An antibody Fv against a Nocardioides methionine sulfoxide reductase

A tyrosine on one of the target's strands lies against the second heavy-chain loop of the starting antibody, with a leucine and an arginine nearby. The target is peptide methionine sulfoxide reductase from Nocardioides, or possibly one domain of it. All structures and outcomes here are computed predictions, untested by experiment.

Target sequence: MSGPDAVAALLARVPEGWSQASYDGRRWSVTRTTRAGGRSASVYAEALDGSAVVSTNAYALGEGWVLKPCEMPLAVVVDFLAGVETRPDPDRAPTGPD

Starting Fv: VH: QVQLQHSGGGLEQPGGSLRISCAASGFTFSDNSLSWVRQAPGKGLQWVSTIEFVLDETHYADSVRGRFTVSRDTSKNMVYLQMNSLRVEDTALYYCVKFGFFRSFWGQGTLVTVSS VL: DIQMTQSPATLSVSPGETVTLSCRASQSVNSALAWYRHKAGQAPMILVSGASSRGSGAPARFSGSGYGTEFTLTITSLQSEDFAVYYCLQNLEEPPTFGQGTKVEVK

Modelled complex:
């Protein structure tokens, strides 16, 4: 279903650092962290009402990006990345979750 | 469910060598790295080494670089820490650890004692 | 390497009290900060990751806050199992590094 280019596009929907977002009728806190000189990244998200979490690592390999979900089905991660609506982090965004 | 089981450990003299092992199960469903963390008597936790499976990389604390080697046997789902040129300050309880964002998994620890 | 400094080194308190532990990083770790509780003879238990996200199974009395270089862990209504050593860990840059620990002991 999803190829390496599709994974890169999904990851690009989440900006580096902390963001507020909407998904599945809820507000979420989403954090993207890039590591290994850009060869890996993590996306961690939590619904603000505490009802759900999404967690994945991602790696830039020879054929493109690959998702490695953190103890959850791949479909959960793909659906989140495809459906999440992040907001730019203006000067009014809180420092960290709160 | 991720489970981590240690083997090895024991007493060595300074300058000696020892290999400790960590058997992993449930591993393929989660993050693709494993770390070694140690705790010397009366001291805090110290990261020692990480083997990153997806990127195929190894990383070491400065205090062990060049003396310790982390490796794996994929067919047995085992990770090893080869400890050469042992020093008294390497005496510690050694844990293998799988760090995750919402959960972490730790082995039971194996004691390595280095004394003359 | 990013140095993590915890304070206080030791905290003597009674059950039921609310305590706040501090962790400072030598350079920004953004939100890549976790808190662990470590009781002697047991594996460390993750309480918080991402500075403020409670770990799976972590009791609601634990809450984390912070961003960048300054982080806190708050324990409300301290329970008997909370008398332990607490560590912060940064996981933004290699090598990941622990703070030296804060021992919470019964008064």
């Amino acid at each position: 279903m999803s190829g390496p280019d599709a994974v890169a596009a999904l990851l690009a929907r989440v900006p580096e650092g902390w963001s507020q977002a909407s998904y599945d009728g809820r507000r979420w806190s989403v954090t993207r962290t890039t590591r290994a000189g850009g060869r890996s990244a993590s996306v961690y998200a939590e619904a603000l009402d505490g009802s759900a979490v999404v967690s994945t690592n991602a790696y830039a390999l020879g054929e493109g990006w690959v998702l490695k979900p953190c103890e959850m089905p791949l479909a959960v991660v793909v659906d989140f990345l495809a459906g999440v609506e992040t907001r730019p982090d203006p000067d009014r965004a809180p420092t960290g979750p709160d | 469910q991720v489970q981590l089981q240690h083997s090895g450990g024991g007493l060595e003299q300074p300058g000696g060598s020892l290999r400790i092992s960590c058997a992993a199960s449930g591993f393929t469903f989660s993050d693709n790295s494993l770390s070694w963390v140690r705790q010397a008597p009366g001291k805090g936790l110290q990261w020692v080494s990480t083997i990153e499976f997806v990127l195929d990389e190894t990383h070491y604390a400065d205090s062990v670089r060049g003396r310790f080697t982390v490796s794996r046997d994929t067919s047995k789902n085992m990770v090893y820490l080869q400890m050469n040129s042992l020093r008294v300050e390497d005496t510690a309880l050694y844990y293998c650890v799988k760090f995750g964002f919402f959960r972490s998994f730790w082995g039971q620890g194996t004691l390595v004692t280095v004394s003359s | 390497d990013i140095q993590m400094t915890q304070s206080p080194a030791t905290l003597s308190v009674s059950p039921g009290e609310t305590v706040t532990l501090s962790c400072r990083a030598s350079q920004s770790v953004n939100s890549a900060l976790a808190w662990y509780r470590h009781k002697a003879g047991q594996a460390p238990m993750i309480l918080v990751s991402g500075a403020s996200s409670r770990g799976s199974g972590a009791p609601a009395r634990f809450s984390g806050s912070g961003y960048g270089t300054e982080f806190t862990l708050t324990i409300t209504s301290l329970q008997s199992e909370d008398f332990a050593v607490y560590y912060c860990l940064q996981n933004l840059e290699e090598p990941p590094t622990f703070g030296q620990g804060t021992k919470v002991e019964v008064k």

Numbering runs sequentially along each chain, and binder residues are marked heavy or light. At the start, heavy V54 touches target Y59 and L61, heavy L55 touches R39 and Y59, and heavy E57 forms a salt bridge with R39. In CDR-H3, heavy F101 meets target Y44 and heavy F102 meets V53. Each round alters the parent sequence, the best design so far, and is compared with it.

What happens with heavy G100H and light A51L? Predicted affinity increases, and both enter the parent sequence. Neither small residue had a steady contact. Now heavy H100 in CDR-H3 lies against target C70 and E71, while light L51 in CDR-L2 meets E46 and makes a backbone hydrogen bond to it. Heavy K98 also gains a salt bridge with target E71. The larger side chains probably fill empty space, though their contributions cannot be separated.

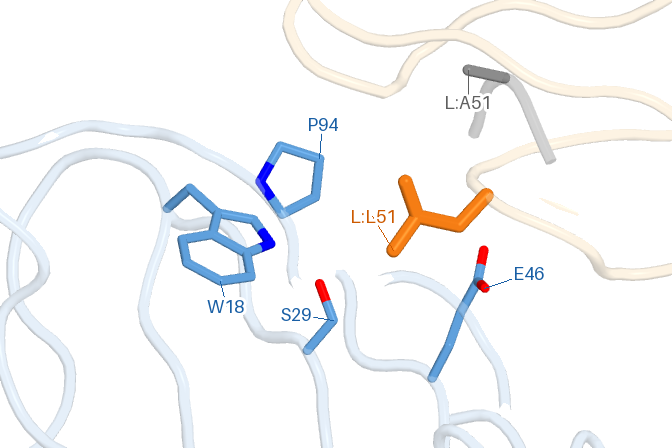
Light A51L near target W18, S29, E46 and P94, with the old side chain gray, the new one orange and the target's residues blue. Dashes in these pictures mark polar contacts in a single prediction; the text goes by what most predictions agree on, which may be fewer bonds.

How do heavy L55Q and light L92Q fare? Predicted affinity is far lower, and the pair is dropped. Heavy L55 covered target R39 and Y59, and light L92 in CDR-L3 touched T33 with a backbone hydrogen bond to R35. The variant cannot be placed reliably, perhaps because polar glutamine suits these patches less well.

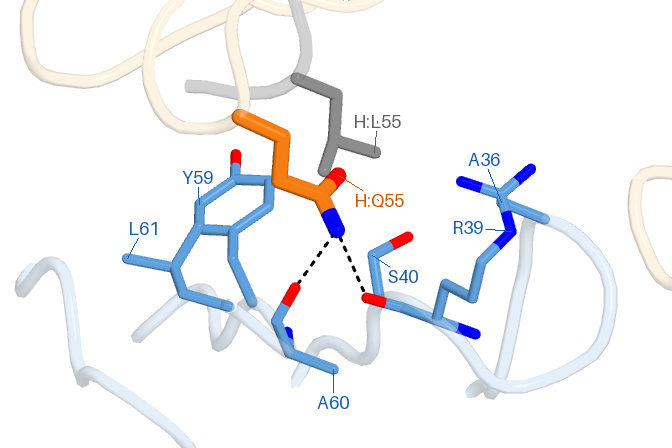
Heavy L55Q beside target R39, Y59 and L61.

What about heavy S30I with light S52D and L92F? Predicted affinity decreases, so the parent stays. The binder shifts: heavy position 30 loses its faint touch on target K68, light position 52 loses its backbone hydrogen bond to E46, and light F92 only grazes E16, T33 and T34. An aspartate near target E46 may be repelled.

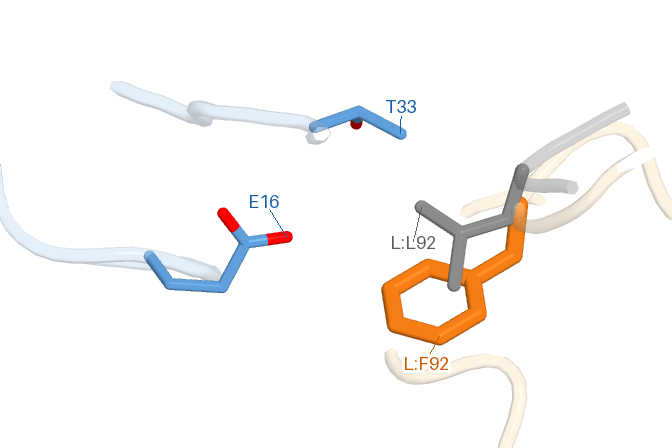
Light L92F with target E16 and T33.

What follows from heavy E57T with light S49R and G50M? Predicted affinity falls steeply, and none is kept. Threonine cannot reproduce the salt bridge from heavy E57 to target R39, and the larger light residues may crowd Y44 and E46, which their predecessors only brushed. No dependable pose emerges to test either idea.

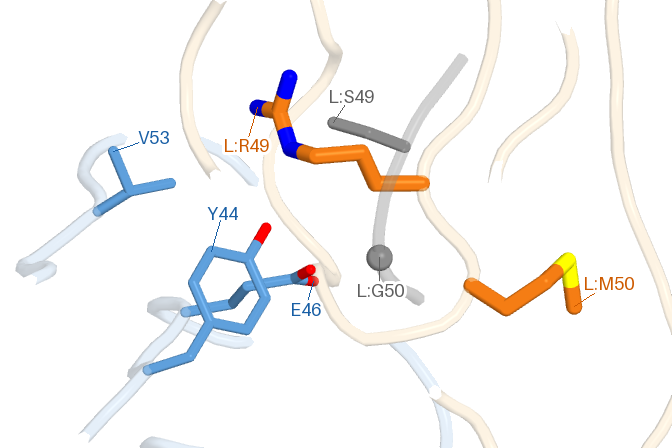
Light S49R and G50M laid onto the earlier pose, near target Y44, E46 and V53.

What does heavy V54Y do alone? It lowers predicted affinity greatly and is discarded. The valine nestled among target Y59, L61 and K68, whereas the tyrosine variant has no convincing placement. This spot appears to have little spare room.

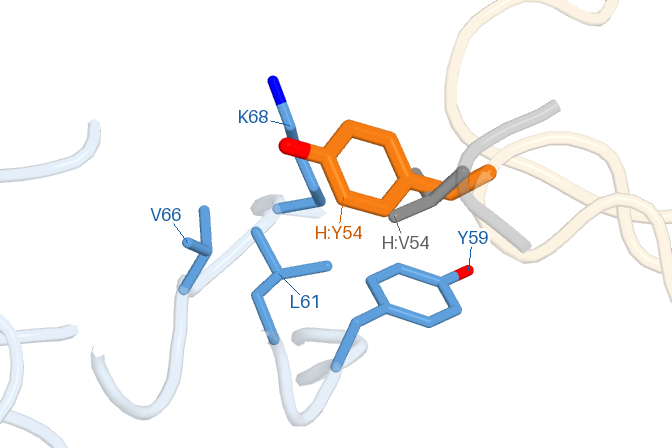
Heavy V54Y among target Y59, L61, V66 and K68.

And light A32V? Predicted affinity is higher, and the valine is carried forward. The CDR-L1 alanine made no lasting contact, but valine reaches target Y44. That added nonpolar contact seems to outweigh losing the hydrogen bond from heavy N32 to target N57 and the salt bridge from heavy K98 to E71.

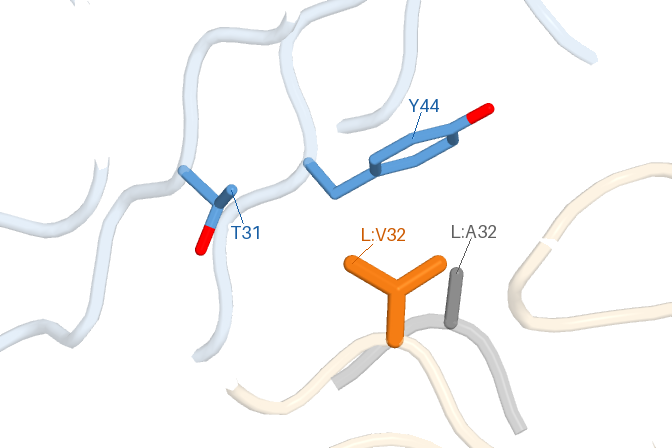
Light A32V next to target T31 and Y44.

How does the design respond to heavy L55I with light G50P and L92R? Predicted affinity decreases sharply, and the set is rejected. Heavy I55 keeps target Y59 but loses R39, light P50 no longer brushes E46, and light R92 trades T33 and R35 for a salt bridge with E16. The binder moves and heavy E52 loses its hydrogen bond to target Y59, so the new charge pair apparently fails to cover the losses.

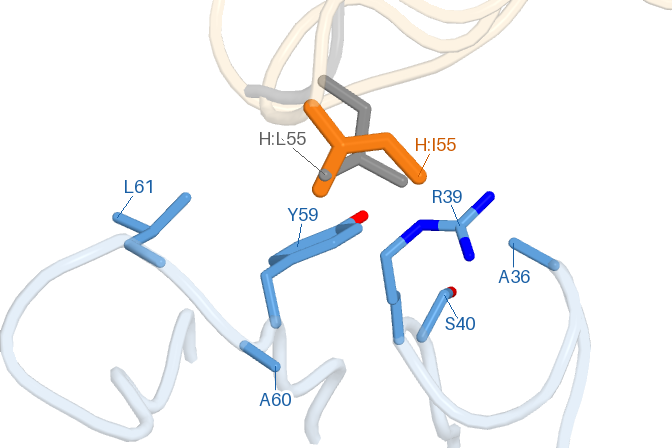
Heavy L55I near target R39, Y59 and L61.

What is the effect of light S49R by itself? Predicted affinity is lower, and the serine stays. At this framework position, serine grazed target E46, and arginine merely skims Y44 and E46 without forming a salt bridge. Light V32 loses target Y44, suggesting that the long side chain disturbs its surroundings.

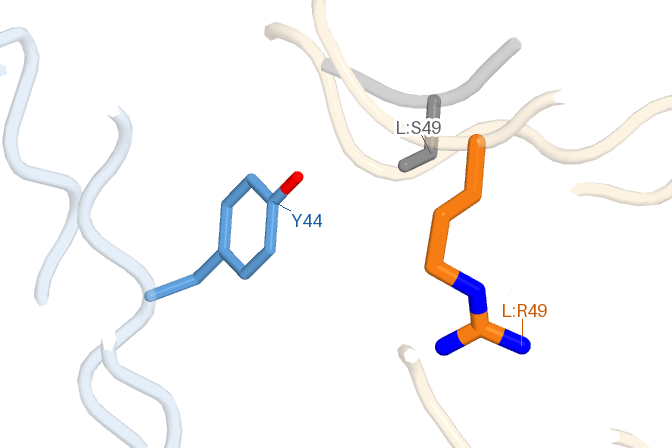
Light S49R beside target Y44.

What comes of heavy F101L with light V32A? Predicted affinity drops a long way, and neither is retained. Both original residues rested on target Y44. In the altered pose, leucine only grazes it and alanine has no steady contact, while heavy F102 leaves target V53 and S55. Shrinking both partners of Y44 may leave it poorly covered.

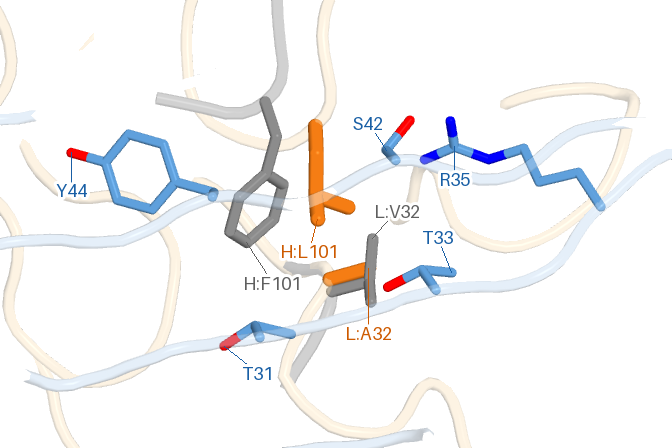
Heavy F101L and light V32A with target T31, T33, R35, S42 and Y44.

What if heavy F101L comes with light S53G? Predicted affinity decreases, leaving the parent unchanged. Leucine keeps the contact with target Y44, but glycine loses the side-chain and backbone hydrogen bonds that light S53 made to E46. The binder shifts, and light V32 slips off target Y44. Either substitution could be responsible.

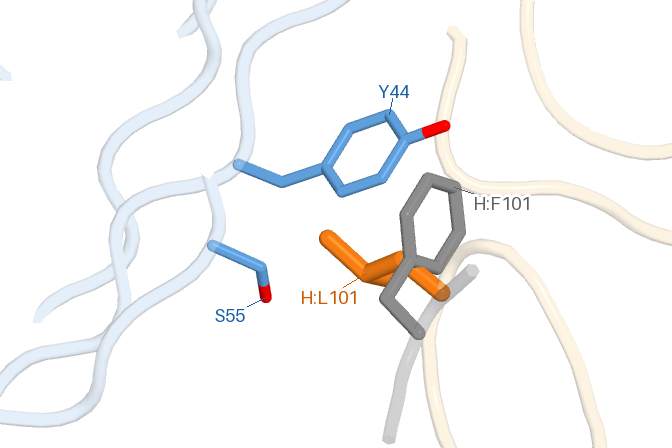
Heavy F101L near target Y44 and S55.

How do heavy R103Q and light S31N turn out? Predicted affinity increases, and both join the parent sequence. Heavy position 103 only brushes target E71, before and after. Light S31 grazed target S29 and T31, whereas the longer asparagine hydrogen-bonds to T31. That bond is a plausible source of the gain, though it is not tested alone.

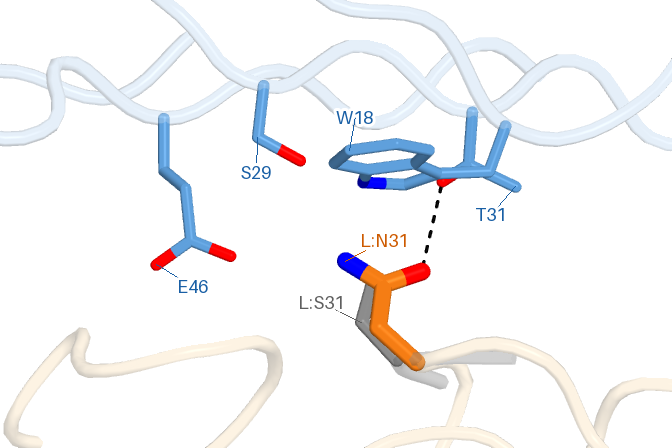
Light S31N facing target W18, S29, T31 and E46.

What do heavy N32R and light L51R bring? Predicted affinity is much lower, and both are set aside. Heavy N32 in CDR-H1 hydrogen-bonded to target Y59, but arginine only skims P69, C70 and E71. Light position 51 leaves target S29 and E46 for W18 as the pose changes. The long, charged side chains may not fit where the shorter ones sat.

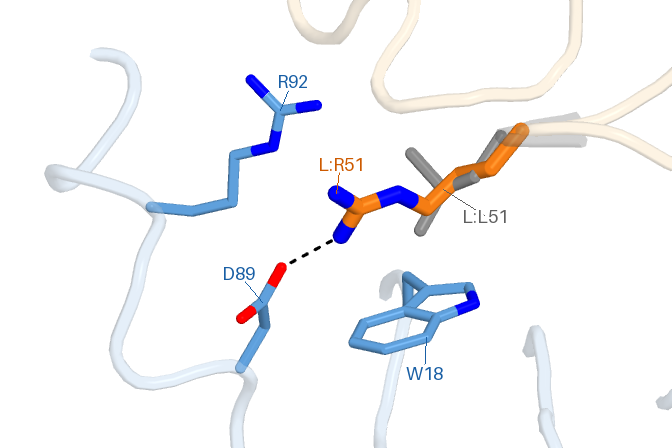
Light L51R with target W18, D89 and R92.

What does heavy F101L do on its own? Predicted affinity decreases greatly, so phenylalanine stays. Leucine still touches target Y44, but heavy H100 loses E71 and heavy F102 loses A45 and E46. In this parent, the ring seems to help position its CDR-H3 neighbours.

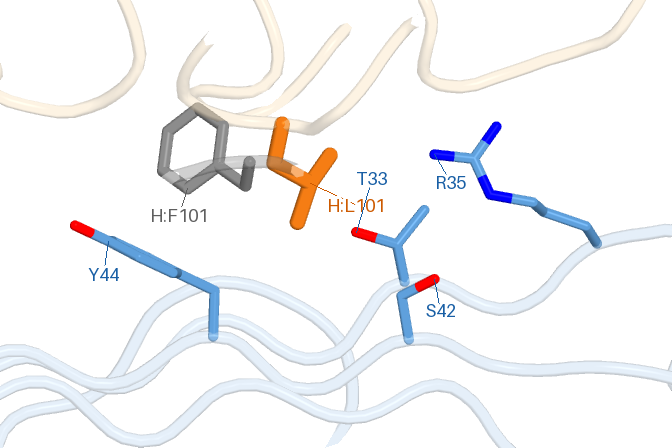
Heavy F101L among target T33, R35, S42 and Y44.

Where does heavy E52M lead? To far lower predicted affinity, and it is not adopted. The CDR-H2 glutamate lay against target Y59 and hydrogen-bonded to it. Methionine, lacking the carboxylate, ends up on target L74 and A75 in a displaced pose. The polar bond probably helps set the binder's orientation.

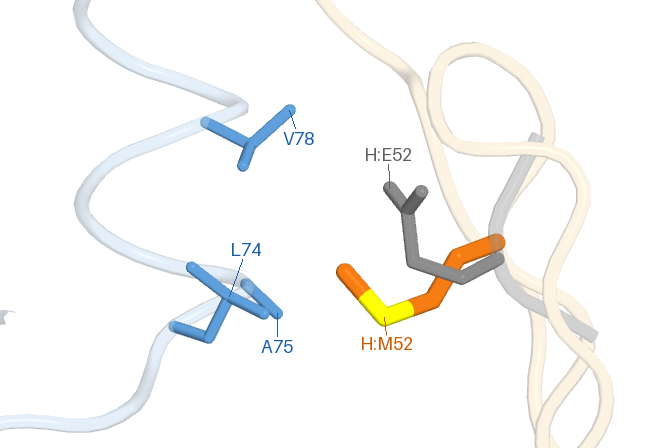
Heavy E52M near target L74, A75 and V78.

How about heavy V54I with light N31D? Predicted affinity falls markedly, and the parent stands. The variant has no trustworthy pose. Isoleucine may overfill the valine's place among target Y59, L61 and K68, and aspartate replaces the amide bonded to target T31 with a negative charge near E46.

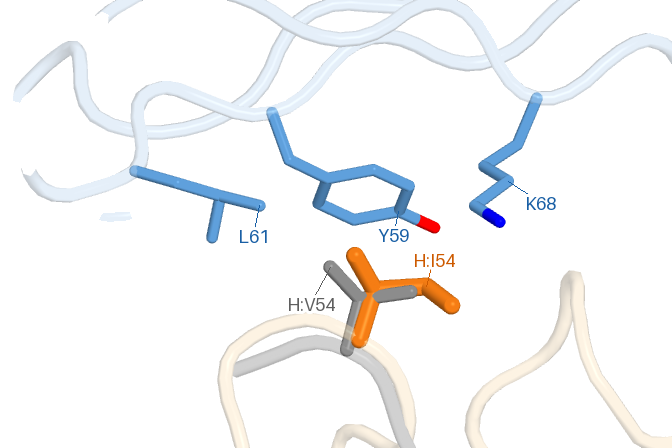
Heavy V54I against target Y59, L61 and K68.

What results from heavy S30V and E57F? Predicted affinity is far lower, and neither is carried on. Heavy S30 touched target K68 and hydrogen-bonded to the backbone of P69, while valine holds no contact. Heavy position 57 swaps its salt bridge with target R39 for contact with A36, and the binder shifts. Nonpolar side chains seem poor replacements for these polar links.

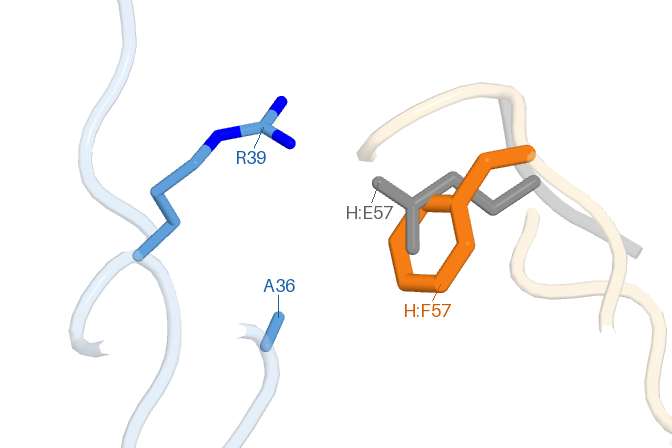
Heavy E57F beside target A36 and R39.

What happens when heavy F101L accompanies light N91Q and E93D? Predicted affinity increases, and all three enter the parent sequence. Heavy L101 still meets target Y44, light position 91 keeps its backbone hydrogen bond to R35, and light position 93 still has no steady contact. Elsewhere, heavy N32 bonds to target N57 and light L51 reaches P97. Since heavy F101L alone was costly, the CDR-L3 substitutions appear to compensate, but the contacts do not show how.

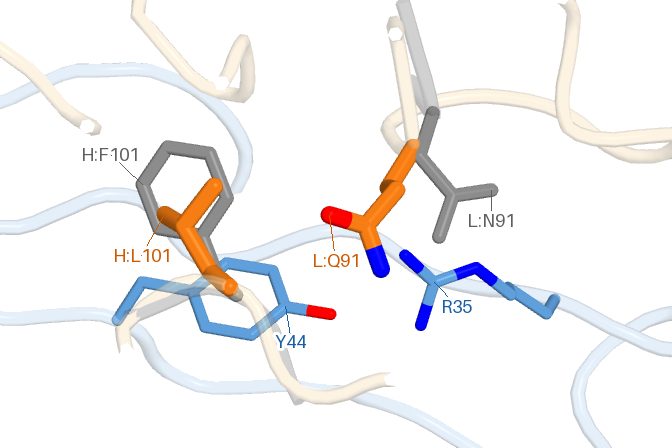
Light N91Q and heavy F101L with target R35 and Y44.

What about heavy E52K with light N31M and L51R? Predicted affinity decreases steeply, and all are discarded. Heavy K52 gives up target Y59 and sits near R35, a like charge. Light M31 touches target S29 but loses the hydrogen bonds to S29, T31 and E46. Light R51 keeps the backbone bond to target E46 and adds one to the backbone of L48, but loses the leucine's packing. Repulsion and lost hydrogen bonds may both contribute.

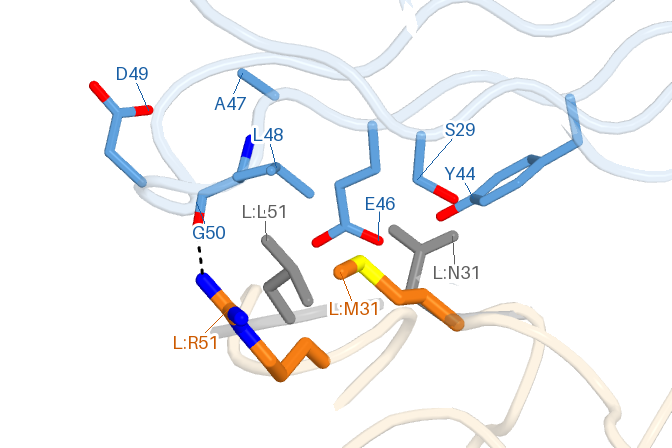
Light L51R and N31M near target S29, Y44, E46 and L48.

The best design overall carries heavy G100H, F101L and R103Q with light S31N, A32V, A51L, N91Q and E93D. Its predicted affinity is far higher than that of the starting Fv, and its interface is modelled with confidence.

Final Fv: VH: QVQLQHSGGGLEQPGGSLRISCAASGFTFSDNSLSWVRQAPGKGLQWVSTIEFVLDETHYADSVRGRFTVSRDTSKNMVYLQMNSLRVEDTALYYCVKFHLFQSFWGQGTLVTVSS VL: DIQMTQSPATLSVSPGETVTLSCRASQSVNNVLAWYRHKAGQAPMILVSGLSSRGSGAPARFSGSGYGTEFTLTITSLQSEDFAVYYCLQQLDEPPTFGQGTKVEVK

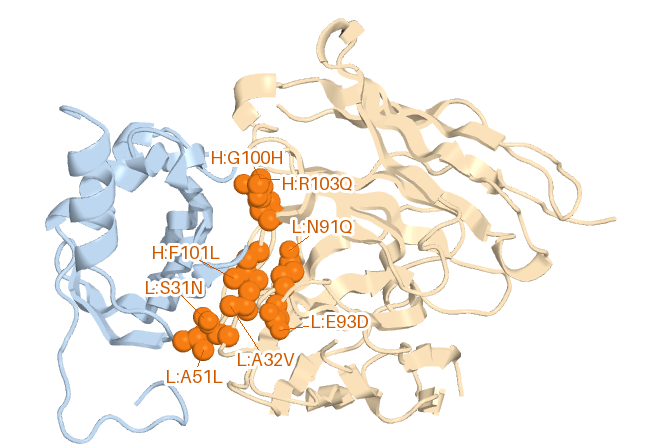
The whole final complex, with the target pale blue, the binder pale orange and side chains that differ from the start as orange spheres.

What does this target want from a binder? Around target Y59 and R39, the predictions favor glutamate at heavy 52, compact valine at heavy 54, leucine at heavy 55 and glutamate at heavy 57, supported by asparagine at heavy 32. Target Y44 suits nonpolar partners: light V32, heavy F102 and heavy position 101, where leucine is favored only alongside light Q91 and D93. Target E71 takes heavy H100 and K98. Around target E46, they favor leucine at light 51 and neutral hydrogen-bonding residues at light 31, 52 and 53, while light L92 covers T33.

The predictions argue most directly against a bulky ring at heavy 54, methionine at heavy 52 and arginine at light 49. Evidence from combined substitutions also cautions against arginine at light 51, acids near target E46, replacing light L92, and giving up the salt bridge to target R39.